# Reading the interface of a minibinder against a DUF4314 protein

An aspartate in one of the target's loops takes hydrogen bonds from the first turn of a helix in the starting binder. What else does this acidic surface ask of a partner? The target is a bacterial DUF4314 domain-containing protein, possibly a single domain of it, and the binder has 89 residues.

Target sequence: MELEVGDSVIVKTGVVDPDFGFDIGGWQGRVKEVDDDDMVFIAWDSVTLQQMGLDLIIRCENENLDWQVMTLWQTEVEKTMSRDSKKDVISATSVLKLEIIDDPRFNAYQ

Starting binder: MLLFYYEFENRNGLRIWFYQEGDEAVLRVREGDRERVVRAKISDIEAFEDVLALLREVMERLGALLPPPSNSVARLFYREFKRARAELQ

Computed backbone of the complex, before any changes:
């Protein structure tokens, strides 16, 4: 499988986040970068962002990790059809950022 | 010479540096007043798993009170390492 920047992809069934243990099978996004070592850098689409859940997002914020993206192995994803627009991603992201600030689990101290 | 420097710091007070000193890659970690360091020859870093192993080793030596998202952090470090390697060519 040959992935290019801008391709829409879906995460294969059974893939989990190795640090947090969340099942991420079925998450979808767009390729931002393709790596020579068979890794792919994915920006999540609006539907995935809306399904992700504040628990995960808050954990990422507190660990100083970007919840909007993920690096996966190319073998963990496959090409799919886009289901949203980039404007939809911007809108979903903006809403979530406002929700994060108001969540008591968010550690605002830095 | 491979020139890289990357710093990770979370909101829970964990701070990790990944950088070059001479022909070695250095992983330095601090949690509160405790600090630990591990090193490897740059020539021995051939894959992501090499960076992950170093990170796990330094975190084990530290005895961290809060487990880090080691896989995610190692991916950030490895991406920076590869970017620096590509720039040498």
């Amino acid at each position: 499988m040959e992935l290019e920047v801008g391709d829409s992809v879906i995460v294969k069934t059974g893939v989990v986040d190795p640090d947090f243990g969340f099942d991420i099978g079925g998450w979808q996004g767009r390729v931002k970068e393709v790596d020579d070592d068979d890794m792919v850098f994915i920006a999540w689409d609006s539907v995935t962002l809306q399904q992700m859940g504040l628990d995960l997002i808050i954990r990422c914020e507190n660990e100083n990790l970007d919840w909007q993206v993920m690096t996966l192995w190319q073998t963990e994803v496959e090409k799919t059809m886009s289901r949203d627009s980039k404007k939809d991603v911007i809108s979903a992201t903006s809403v979530l950022k406002l929700e994060i600030i108001d969540d008591p689990r968010f550690n605002a101290y830095q | 010479m491979l020139l890289f420097y990357y710093e990770f710091e979370n909101r829970n007070g964990l701070r990790i540096w990944f950088y070059q000193e001479g022909d070695e890659a250095v992983l330095r970690v601090r949690e509160g007043d405790r600090e630990r360091v591990v090193r490897a020859k740059i020539s021995d870093i051939e894959a992501f798993e090499d960076v992950l192993a170093l990170l796990r080793e330094v975190m084990e030596r530290l005895g961290a009170l809060l487990p880090p998202p080691s896989n995610s952090v190692a991916r950030l470090f490895y991406r920076e390492f590869k970017r620096a390697r590509a720039e040498l060519q």

That aspartate is the target's Asp19. Each candidate is made from the best design so far, the parent, and compared with it. Structures and changes in binding all come from a prediction model's assessment of the interface, and none is measured.

## Proline in place of Arg11

Problem: The binder's loop residue Arg11 pairs backbones with the target's Asn62 and touches Glu61, Phe106, Asn107 and Gln110. What does proline do here?

Solution: The modelled interaction gets weaker, and the parent stays. No reliable pose emerges. Proline lacks both arginine's reach and a backbone NH, and either loss could matter.

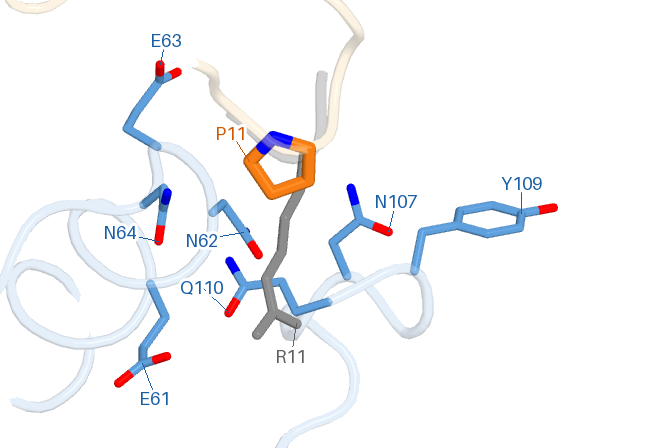
Proline in place of Arg11 near the target's Asn62 and Asn107, with the old side chain gray, the new one orange and target residues blue. The close-ups each come from a single predicted structure, whose polar contacts are dashed; some don't hold up in repeat predictions, and the text doesn't count them.

## Arginine in place of Glu49, aspartate in place of Asn71

Problem: The binder's Glu49, in the first helix, grazes the target's Trp73. Asn71, opening the second helix, rests on the target's Pro18 and bonds through its backbone to Asp19. How do these charge changes fare?

Solution: The pair is predicted to diminish binding sharply and is dropped. The model cannot place the candidate with confidence. Repulsion from the target's Asp19 is plausible, but neither edit is tested alone.

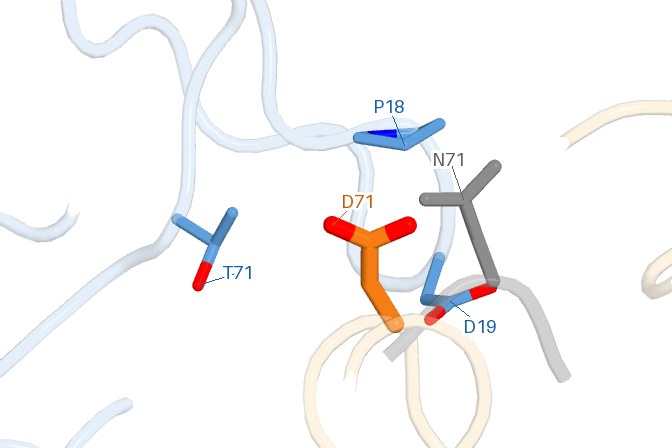
Aspartate in place of Asn71, overlaid on the parent's pose, by the target's Pro18 and Asp19.

## Histidine in place of Phe8, tyrosine in place of Pro69

Problem: Phe8, on the binder's first strand, leans on the target's Leu65. The loop residue Pro69 nestles among the target's Asp19, Phe20, Glu63 and Leu65. Will different rings serve?

Solution: The modelled interface deteriorates, so neither edit is kept. The pose is uncertain. Tyrosine may crowd proline's niche, or histidine may suit the leucine less well.

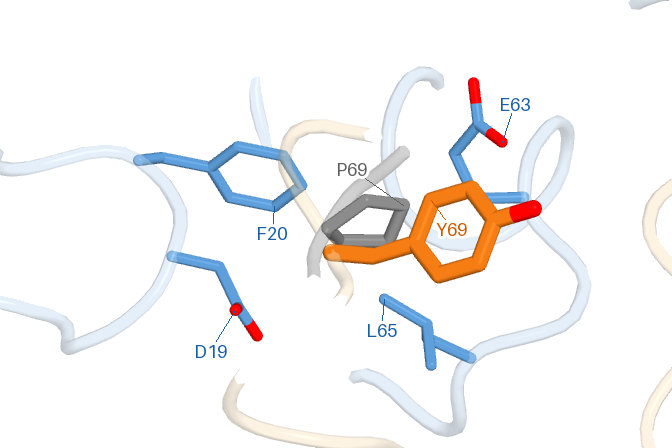
Tyrosine in place of Pro69 among the target's Asp19, Phe20, Glu63 and Leu65.

## Arginine in place of Asn12

Problem: The binder's Asn12, in a loop, only brushes the target's Asn62, Glu63 and Asn107. What does a long, positive side chain change?

Solution: The modelled interaction gets stronger, and this candidate becomes the parent. Arg12 forms a salt bridge with the target's Glu63 and lies against it and Tyr109. Neighbouring Arg11 shifts from the target's Glu61 and Asn107 toward Asn62, Phe106 and Tyr109. Extra reach probably helps seat the loop.

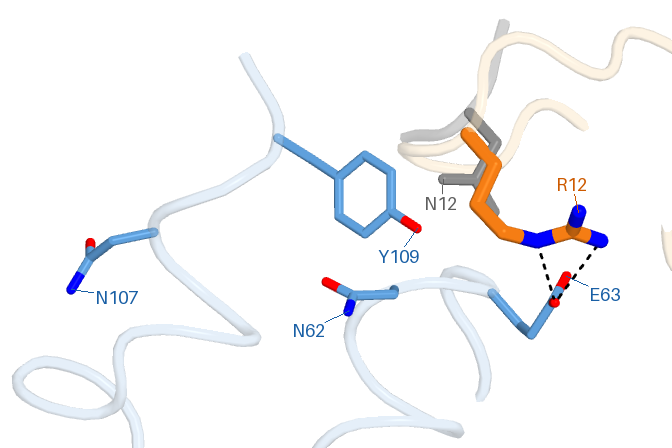
Arginine in place of Asn12 beside the target's Glu63 and Tyr109.

## Isoleucine in place of Arg12, tyrosine in place of Ser72

Problem: Arg12 spans the target's Glu63 and Tyr109. Ser72, early in the binder's second helix, hydrogen-bonds to the target's Asp19 and touches Leu65. What follows if both become more hydrophobic?

Solution: Binding is far less likely, by the model, and the parent stands. No dependable pose remains. Isoleucine gives up the salt bridge, while tyrosine may be too large for serine's space.

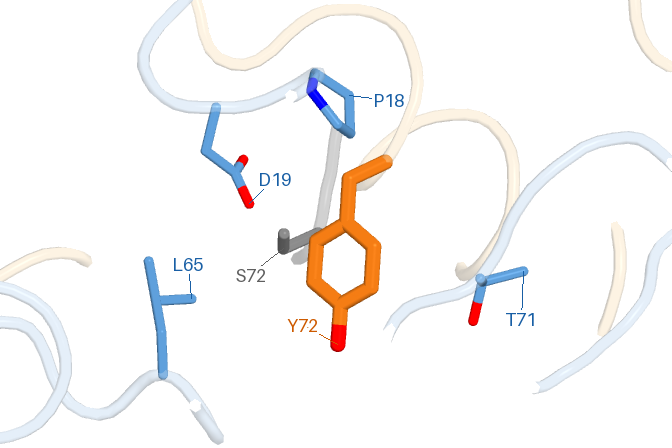
Tyrosine in place of Ser72 near the target's Asp19 and Leu65.

## Tyrosine in place of Arg75

Problem: Arg75, in the binder's second helix, lies against the target's Thr71. How does an aromatic side chain compare?

Solution: The edit is expected to hurt badly and is discarded. Tyr75 does hydrogen-bond to the target's Asp35 and meet Met39, Phe41 and Thr71. However, the binder's Pro69 leaves the target's Glu63, and Ser72 leaves Leu65. The large ring may nudge the helix out of position.

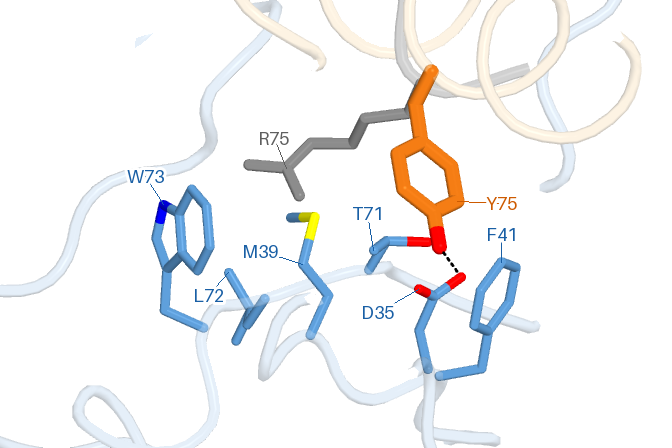
Tyrosine in place of Arg75 with the target's Asp35, Met39, Phe41 and Thr71.

## Methionine in place of Arg11, leucine in place of Arg75

Problem: The binder's Arg11 now hydrogen-bonds to the target's Asn62 and the backbones of Phe106 and Tyr109, while Arg75 rests on the target's Thr71. Can nonpolar side chains do these jobs?

Solution: The modelled interface deteriorates greatly, and both arginines stay. No convincing placement is found. Lost hydrogen bonds and lost positive charge are likely costs, though the blame cannot be divided.

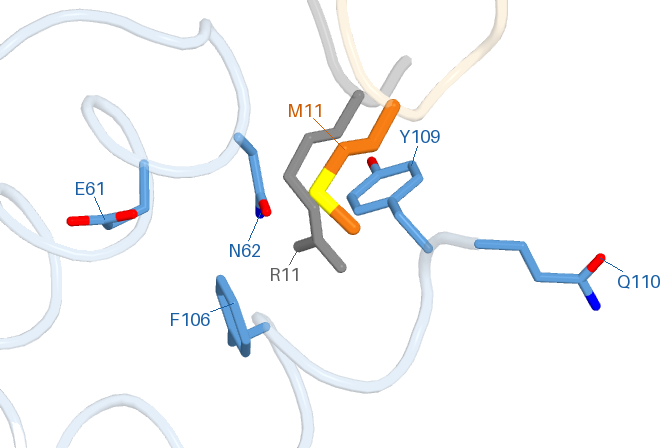
Methionine in place of Arg11, overlaid on the parent's pose, near the target's Asn62, Phe106 and Tyr109.

## Lysine in place of Arg11

Problem: Lysine keeps the charge that the binder's Arg11 carries among the target's Asn62, Phe106 and Tyr109. Is charge what counts?

Solution: The modelled interaction gets much weaker, and the parent is retained. The pose is again unresolved. The site probably needs arginine's flat guanidinium group, which donates hydrogen bonds over a wider span than lysine's amine.

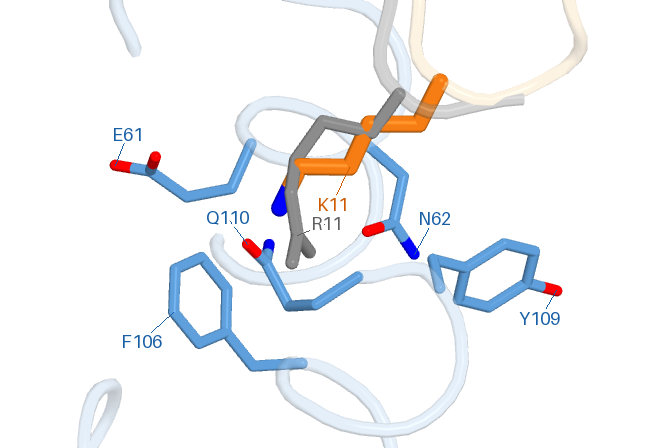
Lysine in place of Arg11 near the target's Asn62, Phe106 and Tyr109.

## Glutamine in place of Arg12

Problem: The binder's Arg12 touches the target's Tyr109 and pairs with Glu63. What about a neutral, polar replacement?

Solution: Glutamine is predicted to diminish binding greatly and is not kept. It still touches the target's Tyr109 but loses Glu63, and the binder's Arg11 loses its bond to the target's Phe106 backbone. A loosened loop apparently outweighs new contacts farther away.

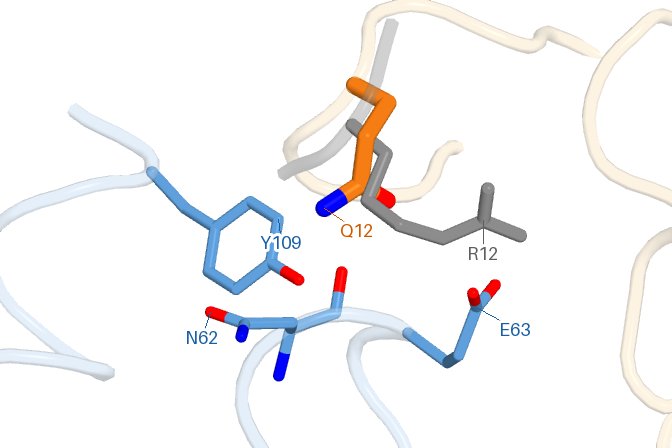
Glutamine in place of Arg12 beside the target's Glu63 and Tyr109.

## Phenylalanine in place of Asn71, leucine in place of Ser72

Problem: Both binder residues bond to the target's Asp19, with Asn71 also touching Pro18 and Ser72 touching Leu65. How do larger, oily side chains fare?

Solution: The pair is expected to hurt severely, leaving the parent unchanged. There is no trustworthy pose. A helix's first turn offers free NH groups to a carboxylate, and added bulk or the missing serine hydroxyl may spoil that arrangement.

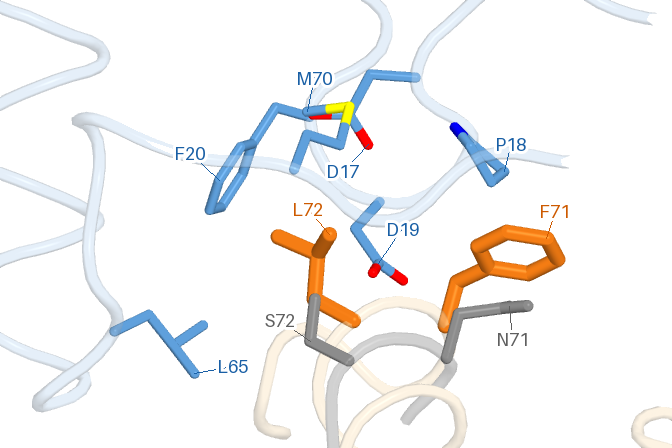
Phenylalanine in place of Asn71 and leucine in place of Ser72 near the target's Pro18, Asp19 and Leu65.

## Arginine in place of Lys41, glycine in place of Pro69

Problem: Lys41, on the binder's fourth strand, has no lasting target contact. Pro69 sits against the target's Asp19, Glu63 and Leu65. What do these edits bring?

Solution: The model makes binding much less likely, so both are dropped. Arg41 also makes no lasting contact, Gly69 merely skims the target's Asp19 and Leu65, and the binder's Ser72 loses that leucine. Losing proline's packing and rigidity is the likelier cause, though it is not isolated.

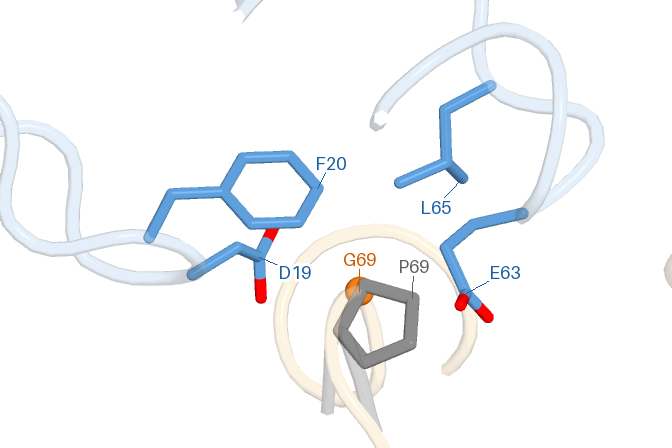
Glycine in place of Pro69 near the target's Asp19, Phe20, Glu63 and Leu65.

## Tyrosine in place of Phe8, isoleucine in place of Ser70

Problem: The binder's Phe8 now rests on the target's Glu63. Ser70, at the start of the second helix, bonds through its backbone to the target's Asp19. What happens when one gains a hydroxyl and the other loses one?

Solution: The modelled interface improves, and both edits enter the parent. Tyr8 hydrogen-bonds to the side chain and backbone of the target's Glu63. Ile70 keeps the backbone bond, and the binder's Asn71 engages the target's Asp19 more closely. The new hydroxyl is an appealing explanation, but the pair shares the credit.

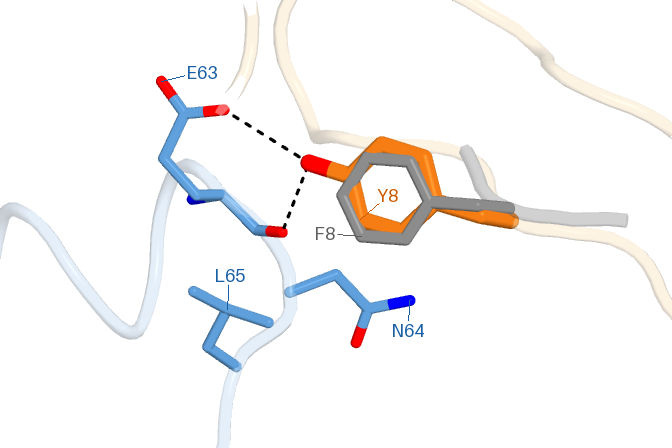
Tyrosine in place of Phe8 beside the target's Glu63, Asn64 and Leu65.

## Methionine in place of Arg12, valine in place of Asn71

Problem: The binder's Arg12 salt-bridges to the target's Glu63 and touches Tyr109. Asn71 contacts the target's Pro18 and hydrogen-bonds to Asp19. What comes of making both nonpolar?

Solution: Together they are predicted to boost binding, giving a new parent. Met12 lies across the target's Asn62, Glu63 and Tyr109, while Val71 keeps the packing and the backbone bond to the target's Asp19. Close packing may stand in for the lost polar bonds.

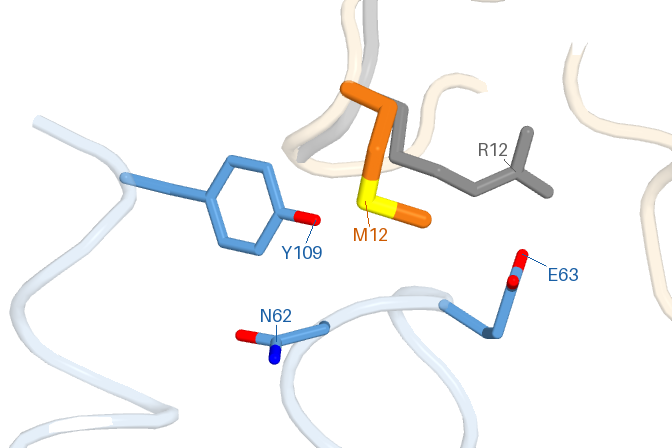
Methionine in place of Arg12 against the target's Asn62, Glu63 and Tyr109.

## Aspartate in place of Tyr8, arginine in place of Lys82

Problem: The binder's Tyr8 bonds to the target's Glu63. Lys82, late in the second helix, forms salt bridges with the target's Asp35, Asp36 and Asp37. How does this combination fare?

Solution: The modelled interaction gets far weaker, and the parent holds. The model settles on no firm pose. Asp8 would bring negative charge toward the target's Glu63, a plausible but unisolated cause.

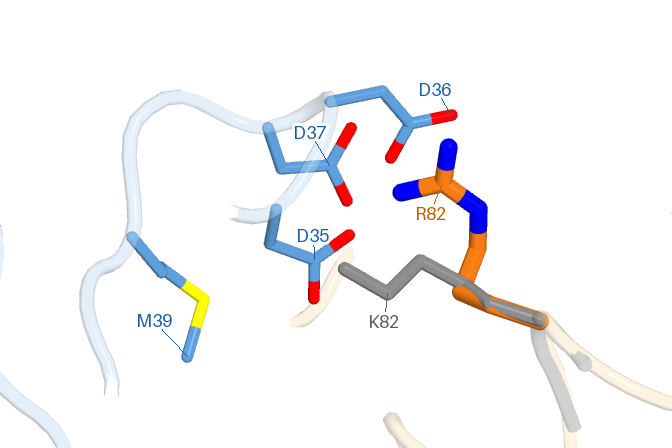
Arginine in place of Lys82, overlaid on the parent's pose, by the target's Asp35, Asp36 and Asp37.

## Arginine in place of Pro67, histidine in place of Arg75

Problem: The binder's loop residue Pro67 hardly reaches the target's Glu63. Arg75 touches the target's Thr71 and bonds to its backbone. What do the replacements do?

Solution: The modelled interface is about the same, and the parent stays. Arg67 remains peripheral, while His75 gives up the hydrogen bond but touches the target's Met39 and Thr71. Its smaller ring may fit where tyrosine's is disruptive.

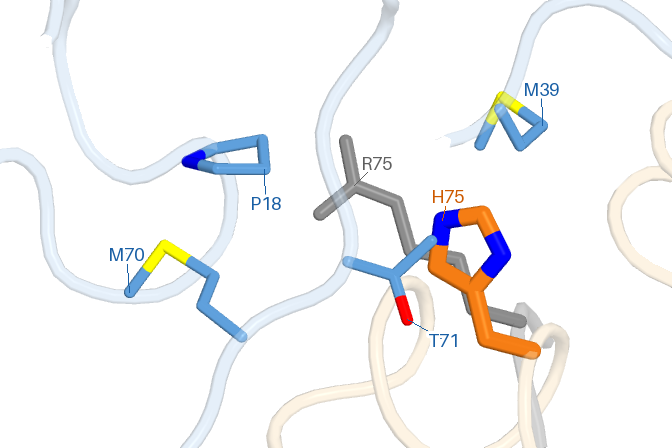
Histidine in place of Arg75 near the target's Met39 and Thr71.

## Arginine in place of both Met12 and Lys82

Problem: The binder's Met12 covers the target's Asn62, Glu63 and Tyr109, and Lys82 faces the target's run of aspartates. What do arginines offer?

Solution: They are expected to hurt and are not carried forward. Arg12 regains the salt bridge to the target's Glu63 but no longer packs against it or Asn62. Arg82 pairs only with the target's Asp35. Either change could be responsible.

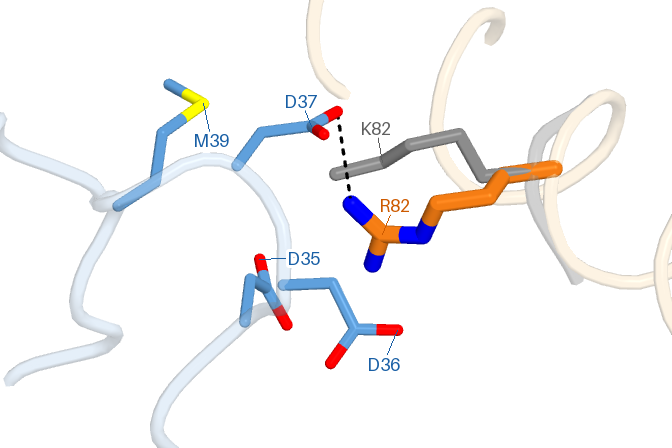
Arginine in place of Lys82 beside the target's Asp35, Asp36 and Asp37.

## Arginine in place of Lys82

Problem: The binder's Lys82 pairs with the target's Asp35, Asp36 and Asp37. What does arginine do by itself?

Solution: Predicted binding is essentially unchanged, and lysine stays. Arg82 pairs with the target's Asp36, so either positive group seems adequate. This points to Asp8 and Arg12 as the main costs in the earlier candidates carrying Arg82.

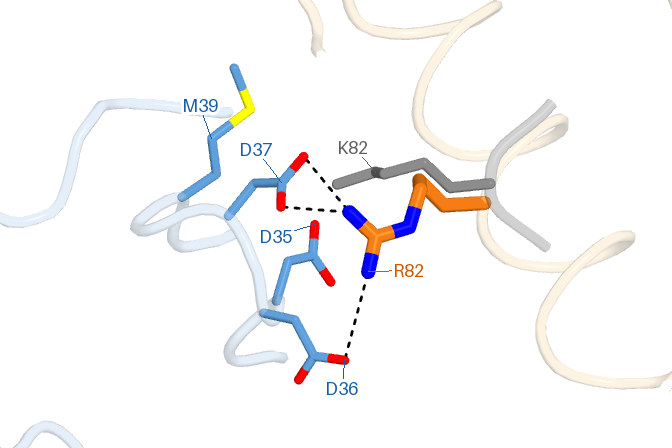
Arginine in place of Lys82 near the target's Asp35, Asp36 and Asp37.

## Proline in place of Arg11, beside Met12

Problem: The binder's Arg11 still bonds to the target's Asn62, Phe106 and Tyr109. How does proline fare in the present parent?

Solution: The modelled interface deteriorates sharply, and the edit is dropped. Pro11 touches the target's Asn62, Glu63 and Tyr109 without hydrogen bonding, and the binder's Met12 loses the target's Asn62 and Glu63. Arginine's bonds probably position the whole loop.

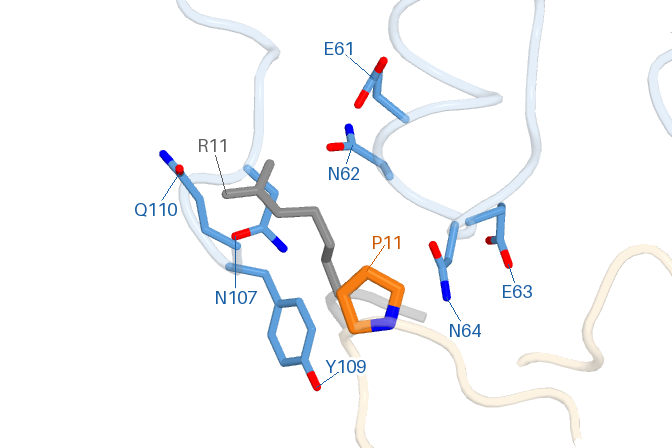
Proline in place of Arg11 near the target's Asn62, Glu63 and Tyr109.

## What the target wants

The best design carries tyrosine in place of Phe8, methionine in place of Asn12, isoleucine in place of Ser70 and valine in place of Asn71. Its modelled interface is confident and much improved over the start.

Final binder: MLLFYYEYENRMGLRIWFYQEGDEAVLRVREGDRERVVRAKISDIEAFEDVLALLREVMERLGALLPPPIVSVARLFYREFKRARAELQ

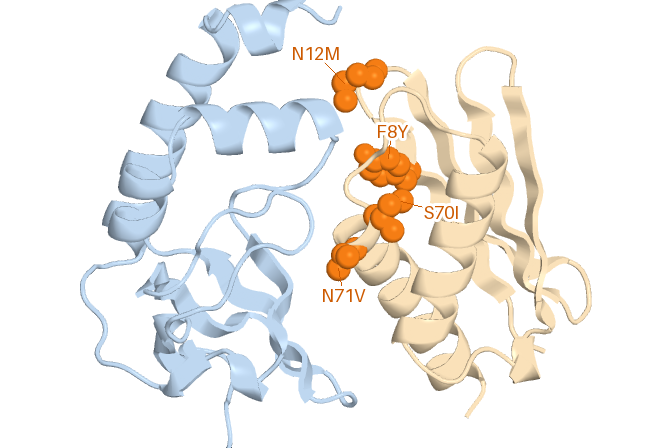
The final complex, with the target pale blue, the binder pale orange and side chains that differ from the start as orange spheres.

Around the target's Asn62, Glu63 and Tyr109, the predictions favor arginine at binder position 11, where even lysine falls short. They favor a long, flexible neighbour at 12, with methionine apparently ahead of arginine, and a hydrogen-bonding tyrosine at 8, though that edit is never tested alone.

At the target's Asp19, they favor a helix start with exposed backbone NH groups, with proline at binder position 69 and serine at 72. Branched nonpolar residues are accepted at 70 and 71. Farther along, binder position 75 takes arginine or seemingly histidine, and 82 takes lysine or arginine opposite the target's aspartates. The binder's Arg79 and Arg83 pair with the target's Glu33 but are never varied.

The predictions argue against glutamine at binder position 12 and tyrosine at 75. More tentatively, since the evidence comes from paired edits, they discourage glycine at 69, bulk at 69 or 72, and negative charge facing the target's Asp19 or Glu63.